Substitutions in an antibody Fv against an archaeal ArsR-type protein

The target is the HTH arsR-type domain-containing protein of Candidatus Bathyarchaeota archaeon, possibly just one domain of it.

Target sequence: MYSLSRLTIYYKNFIYQKNLIYAMMLEINDEKELVRILKALANPIRIKIISYLSREPMCVYDLAKALKLSYPLTFLHVKILRDLGLIKEVRREESTKGLLPTRYYHASDFEITLSAENIRRIVEGGRNRNG

Starting Fv, with each chain numbered sequentially: VH: EVQLQQSGPELVQPGASVKISCKTSGYTFTDNFIHWVKQSHGKSLEWIGGIVTDLGAASYKQSFKDKATLTVDKSSSTAYMELNSLTSEDSAVYYCATNSFHYWGQGTLVTVSA VL: DILLTQSPAILSVSPGERVSFSCRASQSINDELHWFQQRINGSPRLLIEYADTLASGIPSRFSGSGSGTDFTLTINSVESEDIADYYCQQFGGESITFGSGTKLEIK

Predicted structure:
């Protein structure tokens, strides 16, 4: 097998019973969503952003500095990942003097396993899945 | 060997629109970002906005949000900027540049007739 | 927007002289500043990236220094080919801004 034969599909967040912490997982439930996720991951800058954000929370400014990129470029990459749920906001810091708050992101807890079988299940399951 | 080749000069009337192209070569278009910059005669450079080339997401300086529209055509490795509702204040040279600003197009002169 | 103030507007020097260009930011931008040269009828050319790093293919007589709000571009020994306008650019804020430029002339 070239990868795990399962695609991680979650209905909603689940709760750690011991710690009452939500583990948020990416849900892929139809082929259009799969294509959007794959297109977002097919970029070395966005891969590096996910890697940085898997280790510690960072804001767009921190990421721009680490990647040696301008803020507007970094912001667009972060926005792409956030809008697809691949990263999430985990903290905000109030700016001094009433400026907009600084948002800190962390990589979402996701796992994607691709196989011909899982792709078929997504296409077919999208029509009949829970609803 | 990276080159950004812009479309030629434009002479247009007030109220019209113009679409400037920026064709890239020697550069992996889908891995990058294209900046657009305005330079009015005798004035400094002014950043208009930029676009992520793989997914077409664009960001604009606030003053250009209603003036400029950035798009890309991945099949031709070409970025575009459309300027609408042209006035004499839009007369300028317009540049495209790569994310790092190491490579710039040659500039496109837009002249809005009086 | 972060304002970049360049001074003076014009520098007049003799060949071989050392010259310095000043750029001041309205708020801290750490090292997120580039310097560009623009010769007459030319496109901008990146000289210095990240305040102090010489761009590829740029002669070593060019150097940059500073961080935070005060930045300097220096030409150690001016050559006739250095006649141009010089711009600083910041990319540390939410949008990119350029300074008003300094014109370098030969006396």
């Amino acid at each position: 097998m070239y990868s795990l034969s399962r695609l991680t599909i979650y209905y909603k967040n689940f709760i750690y019973q011991k710690n009452l912490i939500y583990a948020m997982m990416l849900e892929i439930n139809d082929e259009k969503e799969l294509v959007r996720i794959l297109k977002a991951l097919a970029n070395p800058i966005r891969i590096k952003i996910i890697s940085y954000l898997s280790r510690e929370p960072m804001c767009v400014y921190d990421l721009a500095k680490a990647l040696k990129l301008s803020y507007p470029l970094t912001f667009l990459h972060v926005k792409i990942l956030r809008d697809l749920g691949l990263i999430k906001e985990v903290r905000r810091e109030e700016s001094t003097k009433g400026l907009l708050p600084t948002r800190y992101y962390h990589a979402s807890d996701f796992e994607i396993t691709l196989s011909a079988e899982n792709i078929r299940r997504i296409v077919e399951g999208g029509r009949n899945r829970n609803g | 060997e990276v080159q950004l080749q812009q479309s030629g000069p434009e002479l247009v009337q007030p109220g019209a629109s113009v679409k400037i192209s920026c064709k890239t070569s020697g550069y992996t278009f889908t891995d990058n970002f294209i900046h657009w910059v305005k330079q009015s005669h005798g004035k400094s450079l002014e950043w208009i906005g930029g676009i992520v080339t793989d997914l077409g997401a664009a960001s604009y300086k606030q003053s250009f949000k209603d003036k400029a529209t950035l798009t890309v055509d991945k099949s031709s490795s070409t970025a575009y900027m459309e300027l609408n509702s042209l006035t004499s204040e839009d007369s300028a040279v317009y540049y495209c540049a790569t994310n790092s600003f190491h490579y710039w197009g040659q500039g496109t002169l837009v002249t809005v007739s009086a | 927007d972060i304002l970049l103030t360049q001074s003076p507007a014009i520098l007049s020097v003799s060949p071989g002289e050392r010259v310095s260009f000043s750029c001041r930011a309205s708020q801290s931008i750490n090292d997120e500043l580039h310097w560009f040269q623009q010769r007459i009828n030319g496109s901008p050319r990146l000289l210095i990236e990240y305040a102090d790093t010489l761009a590829s293919g740029i002669p070593s007589r060019f150097s940059g220094s500073g961080s935070g709000t005060d930045f300097t571009l220096t030409i150690n020994s001016v050559e006739s080919e250095d006649i141009a306008d010089y711009y600083c650019q910041q990319f540390g804020g939410e949008s990119i801004t350029f300074g008003s430029g300094t014109k370098l002339e030969i006396k």

All structures here are models, and every effect on binding is a computed estimate that no experiment has checked.

Step 1. The substitution is heavy V52L, in CDR-H2, where the valine rests against L76 and H77 on a target helix. Predicted binding is stronger, and this design becomes the reference. Leucine keeps both neighbours and also reaches target L73, although light I96 loses contact with target P72. The extra carbon probably lets it cover more of the helix's largely nonpolar face.

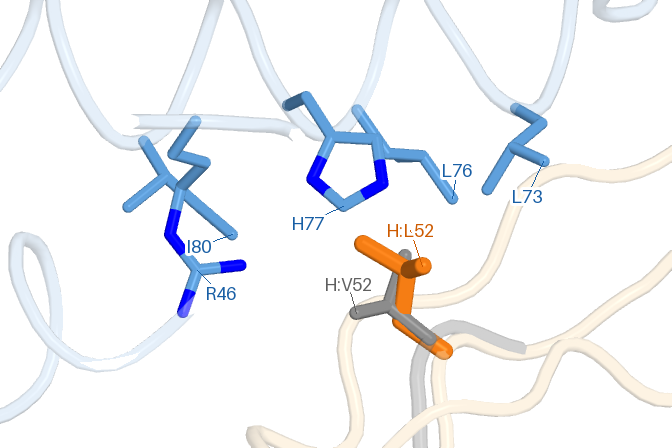
Heavy V52L near target L73, L76 and H77, with the old side chain in gray, the new one in orange and target residues in blue. Only one of the repeated predictions is pictured each time, with dashes for its possible hydrogen bonds; a bond that most other predictions lack is treated as absent in the text.

Step 2. Heavy L52A/L55Y changes two CDR-H2 leucines: L52 lies against target L73, L76 and H77, and L55 against target K39 and I80. The pair is predicted to be very harmful and is dropped. The complex cannot be modelled reliably, so there are no new contacts to read. Alanine may leave a gap and tyrosine may be too bulky, but this step cannot separate the two.

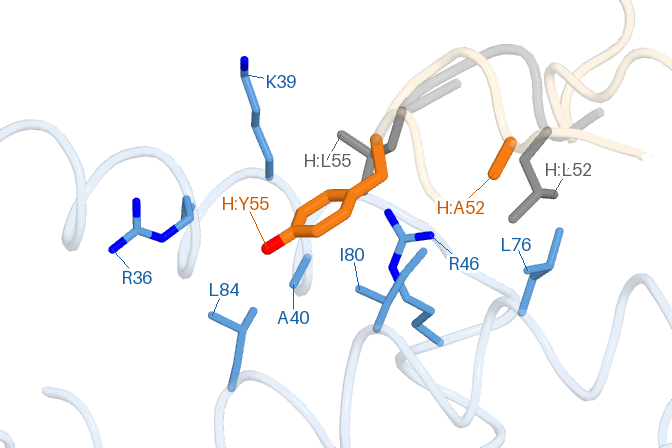
Heavy L52A/L55Y, shown with target residues including K39, L76 and I80.

Step 3. Heavy F33R puts arginine in CDR-H1, replacing a ring that touches target L73 in the reference. The modelled interaction gets much weaker, and the phenylalanine stays. No trustworthy binding arrangement emerges. A likely explanation is that a charged group pays heavily for giving up water beside a leucine, which offers nothing to balance the charge.

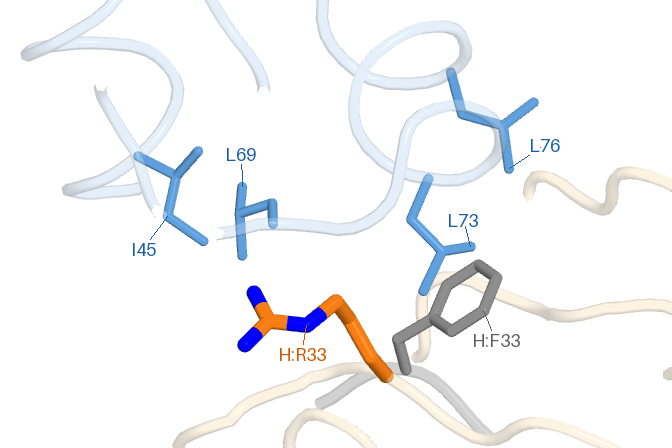
Heavy F33R with target I45, L69, L73 and L76.

Step 4. Next comes heavy F33Y with light G92Q. Heavy F33 sits against target L73, while light G92, in CDR-L3, only grazes target Y61. Together they are predicted to be helpful, and both enter the reference. Heavy Y33 now spans target L73 and L76, and light Q92 lies against Y61. Light F91 also gains a backbone-to-backbone hydrogen bond with target Y71, and light I96 recovers its contact with P72. Keeping a ring on the leucines and adding a side chain beside Y61 could both improve the fit, so neither gets sole credit.

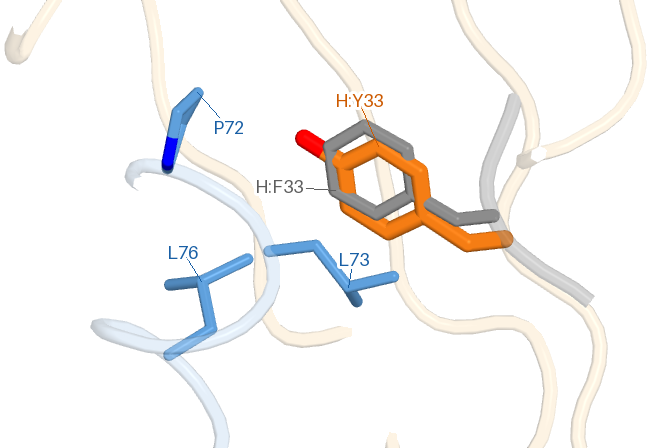
Heavy F33Y with target P72, L73 and L76.

Step 5. Heavy Y33M/L55E replaces the ring on target L73 and L76 and the leucine between target K39 and I80. Predicted binding is weaker, so the reference stands. Methionine holds L73 but not L76. Glutamate keeps I80, loses K39 and forms a salt bridge with target R46. That ion pair apparently does not repay the lost packing, perhaps because heavy D54 already pairs with the same arginine.

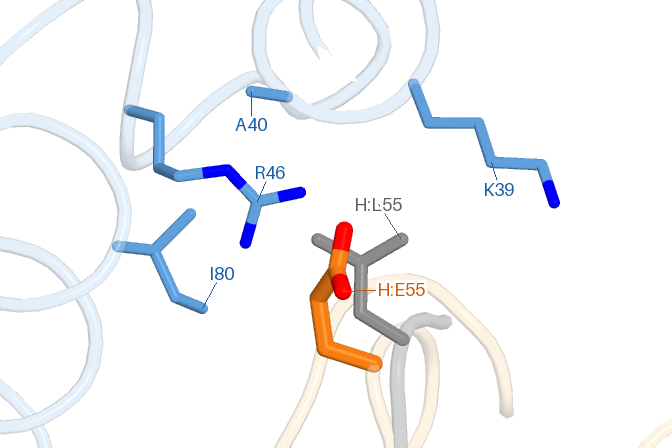
Heavy L55E with target K39, A40, R46 and I80.

Step 6. Heavy D31G/S59G removes two side chains: D31 in CDR-H1 brushes target N43, and S59 in CDR-H2 contacts target L76. The change is predicted to be harmless, but with no gain it is not kept. Position 31 still skims N43, and position 59 retains only a faint contact with L76. Neither side chain seems to contribute much.

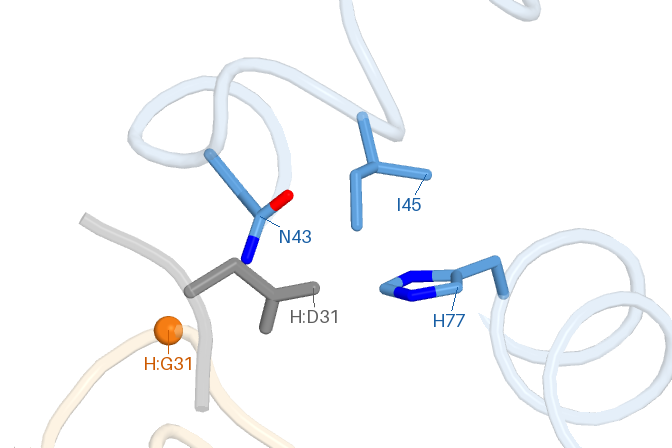
Heavy D31G with target N43, I45 and H77.

Step 7. This step combines heavy H35S and light N30T. The CDR-H1 histidine makes marginal contact with S70 in a target loop, and the CDR-L1 asparagine has no consistent target partner. The modelled interaction gets stronger, and the pair is carried into the reference. Heavy S35 makes no lasting contact, while light T30 hydrogen-bonds to target K65 and neighbouring light D31 gains a salt bridge to it. A hydroxyl and a carboxylate suit a lysine, but removing the bulky histidine could also help the chains settle against the target.

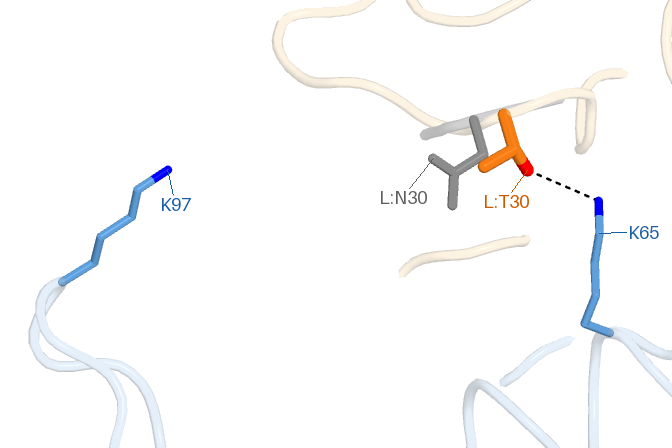
Light N30T with target K65 and K97.

Step 8. Heavy L52A, on its own, shortens the side chain that meets target L73, L76 and H77. It is predicted to be harmful, and the leucine stays. Alanine manages only a glancing contact with L76. Since leucine outperforms both valine and alanine, this position probably needs enough nonpolar length to reach across the helix. The loss is smaller than in step 2, which suggests heavy L55Y added to the damage there, although the reference has changed since.

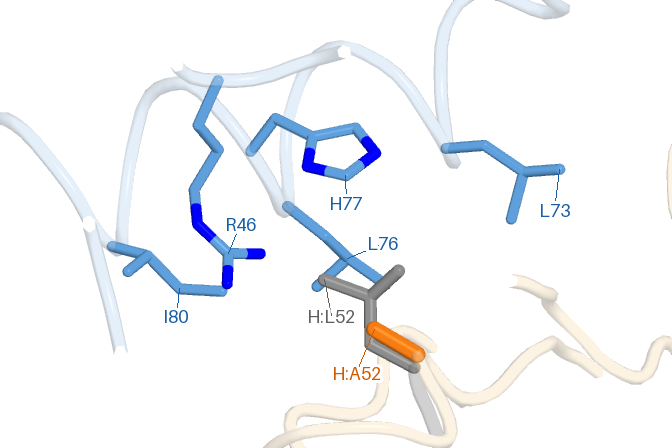
Heavy L52A with target R46, L73, L76, H77 and I80.

Step 9. Heavy F29D comes with light T30F. Heavy F29, in CDR-H1, has no stable contact with the target, whereas light T30 hydrogen-bonds to target K65. Predicted binding is about the same, and neither substitution is kept. Neither new residue engages the target, and the salt bridge from light D31 to K65 disappears too. Unless heavy F29D somehow compensates, the K65 contacts are worth little, which cautions against crediting them with the gain in step 7.

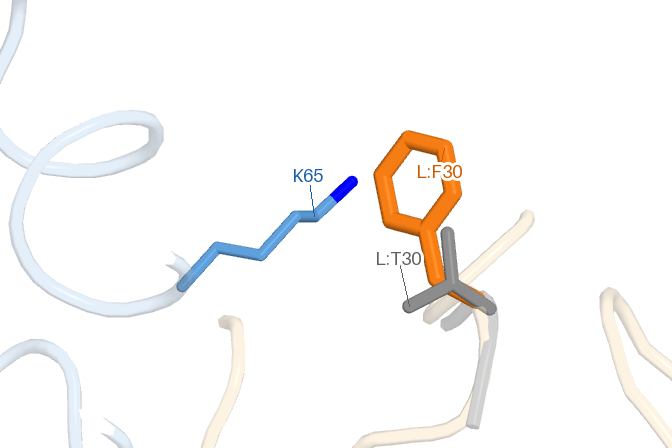
Light T30F with target K65.

Step 10. Heavy N99L and light G93T alter the third CDR of each chain. Heavy N99 rests on target L73, and light G93 lightly touches target Y71 and P72. Predicted binding is much weaker, and the reference is retained. Leucine still meets L73 and threonine still skims Y71 and P72, so the contacts do not explain the drop. One possibility is that CDR-L3 needs a backbone shape that glycine adopts easily, but the leucine could also be responsible.

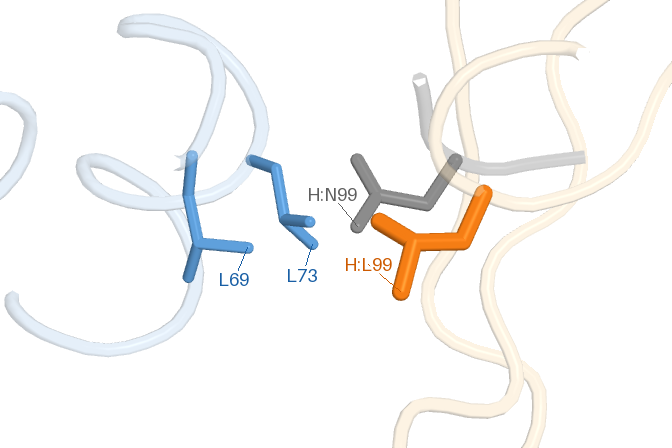
Heavy N99L with target L69 and L73.

Step 11. In heavy Y33N/L55T, smaller polar residues replace the tyrosine on target L73 and L76 and the leucine on target K39 and I80. The modelled interaction gets weaker, so both are discarded. Asparagine only brushes target I45, L73 and H77, and threonine keeps I80 without K39. Heavy L52 also slips off L73, while light I96 picks up target S70. As in step 5, thinner coverage of the hydrophobic patch is the likely cost, with each position's share unknown.

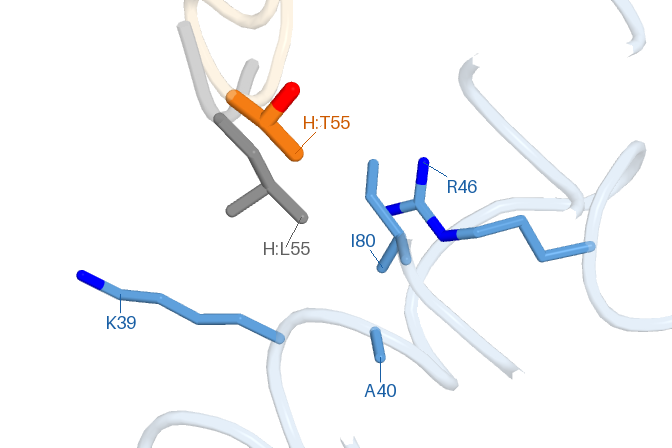
Heavy L55T with target K39, A40, R46 and I80.

Step 12. Heavy S59T adds a methyl group to the serine lying against target L76. This is predicted to be harmless, with no advantage over the reference, which keeps serine. Threonine makes the same contact. Taken with the glycine in step 6, it suggests that this position accepts various small residues.

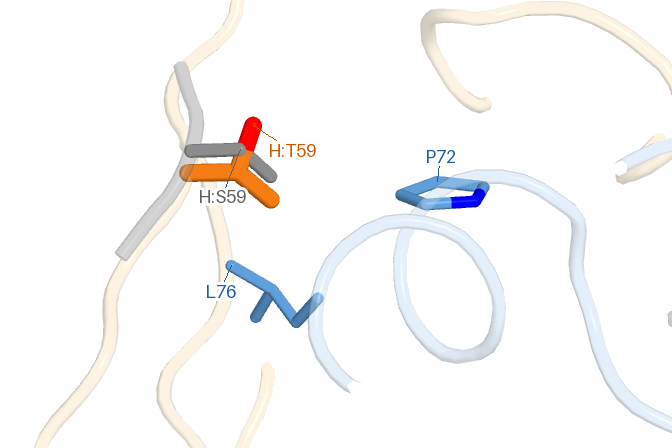
Heavy S59T with target P72 and L76.

Step 13. Heavy N32H changes a CDR-H1 residue that just reaches target N43. The modelled interaction is essentially unchanged, and the substitution is not adopted. Histidine has no persistent target contact, so the original touch on this loop probably matters little.

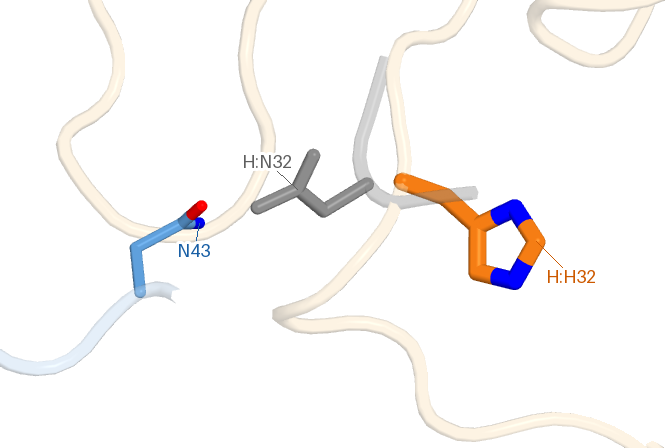
Heavy N32H with target N43.

Step 14. Heavy A58T enlarges a CDR-H2 alanine in slight contact with target L76. Predicted binding stays level, and the reference keeps alanine. Threonine is just as peripheral, though neighbouring heavy A57 now leans on L76. That contact may add little because heavy Y33, L52 and S59 already surround this leucine.

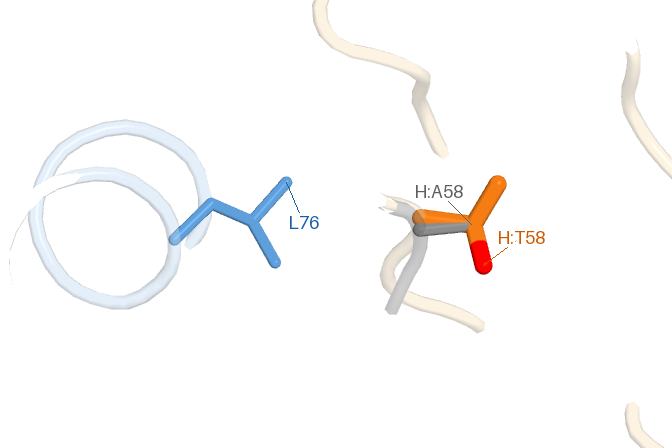
Heavy A58T with target L76.

Step 15. Heavy F29V/N99T pairs a position that makes no regular target contact with the CDR-H3 asparagine on target L73. The combination is predicted to be harmless but no improvement, and is left out. Valine stays clear of the target, threonine only grazes L73, and heavy T30 gains a contact with target P44. Asparagine therefore seems dispensable at heavy 99, though the new contact could mask a small loss.

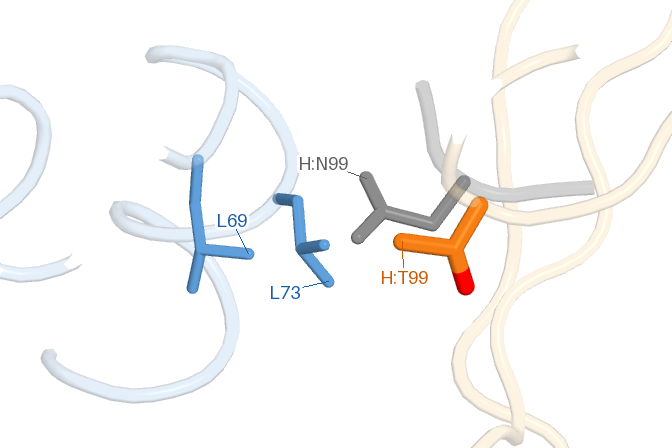
Heavy N99T with target L69 and L73.

Step 16. Light F91L/G93Y changes two CDR-L3 residues. F91 lies against target S70 and shares a backbone hydrogen bond with target Y71, while G93 skims Y71 and P72. The pair is predicted to be harmful and is set aside. All these contacts survive, leaving the cause unclear. Both designs that replace light G93 do worse, which fits a preference for glycine, but each carries a second substitution.

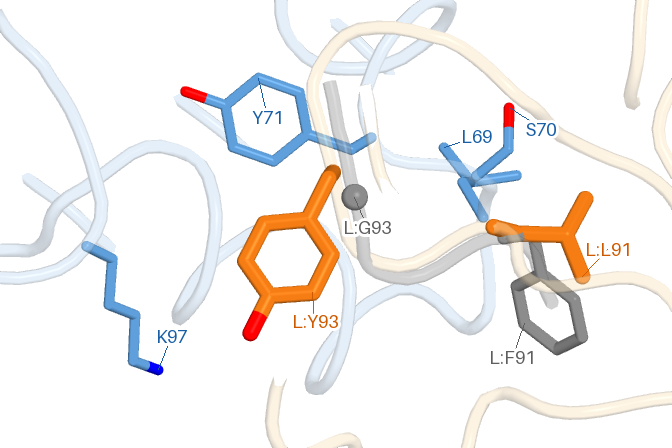
Light F91L/G93Y with target L69, S70, Y71 and K97.

The best design is the reference from step 7, carrying heavy F33Y/H35S/V52L and light N30T/G92Q. Its predicted binding is much stronger than that of the starting Fv, and its interface is modelled with confidence.

Final sequence: VH: EVQLQQSGPELVQPGASVKISCKTSGYTFTDNYISWVKQSHGKSLEWIGGILTDLGAASYKQSFKDKATLTVDKSSSTAYMELNSLTSEDSAVYYCATNSFHYWGQGTLVTVSA VL: DILLTQSPAILSVSPGERVSFSCRASQSITDELHWFQQRINGSPRLLIEYADTLASGIPSRFSGSGSGTDFTLTINSVESEDIADYYCQQFQGESITFGSGTKLEIK

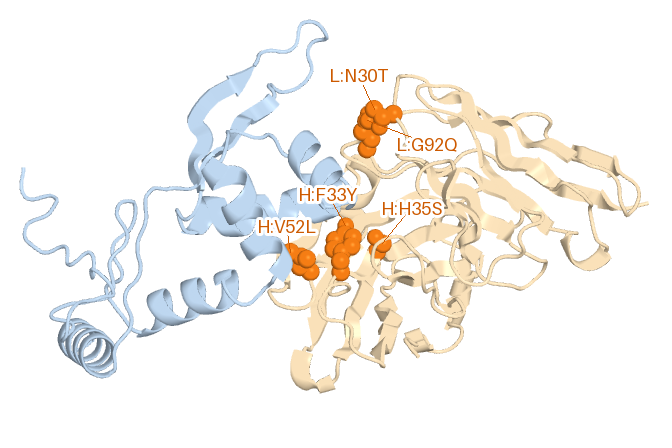
The final complex, with the target in pale blue, the Fv in pale orange and side chains that differ from the start as orange spheres.

The predictions favor, above all, good nonpolar coverage of the target helix bearing L73, L76, H77 and I80. Leucine at heavy 52 has the clearest support, since it beats valine and alanine in single substitutions. An aromatic ring at heavy 33 and leucine at heavy 55, which spans target K39 and I80, complete the favored set, although their evidence comes mostly from paired changes.

Around that core, the best model has heavy D54 pairing with target N43 and R46, heavy W47 and light I96 against P72, light E94 against Y71, and light Y50 bonded to the K68 backbone. These were never varied, so their importance is untested. The predictions also favor keeping light F91 and G93 beside target S70 to P72, and light Q92 against Y61. Heavy S35 and light T30 are favored as a pair, but the polar contacts to K65 look optional. Heavy 29, 31, 32, 58 and 59 tolerate the changes tried, without benefit.

The changes to avoid, going by the models, are arginine at heavy 33, a short side chain at heavy 52, and giving up the heavy 33 ring and heavy 55 leucine together, even for a new salt bridge. Heavy L55Y, heavy N99L and replacements of light G93 also deserve caution, as they appear only in combinations with weaker predicted binding.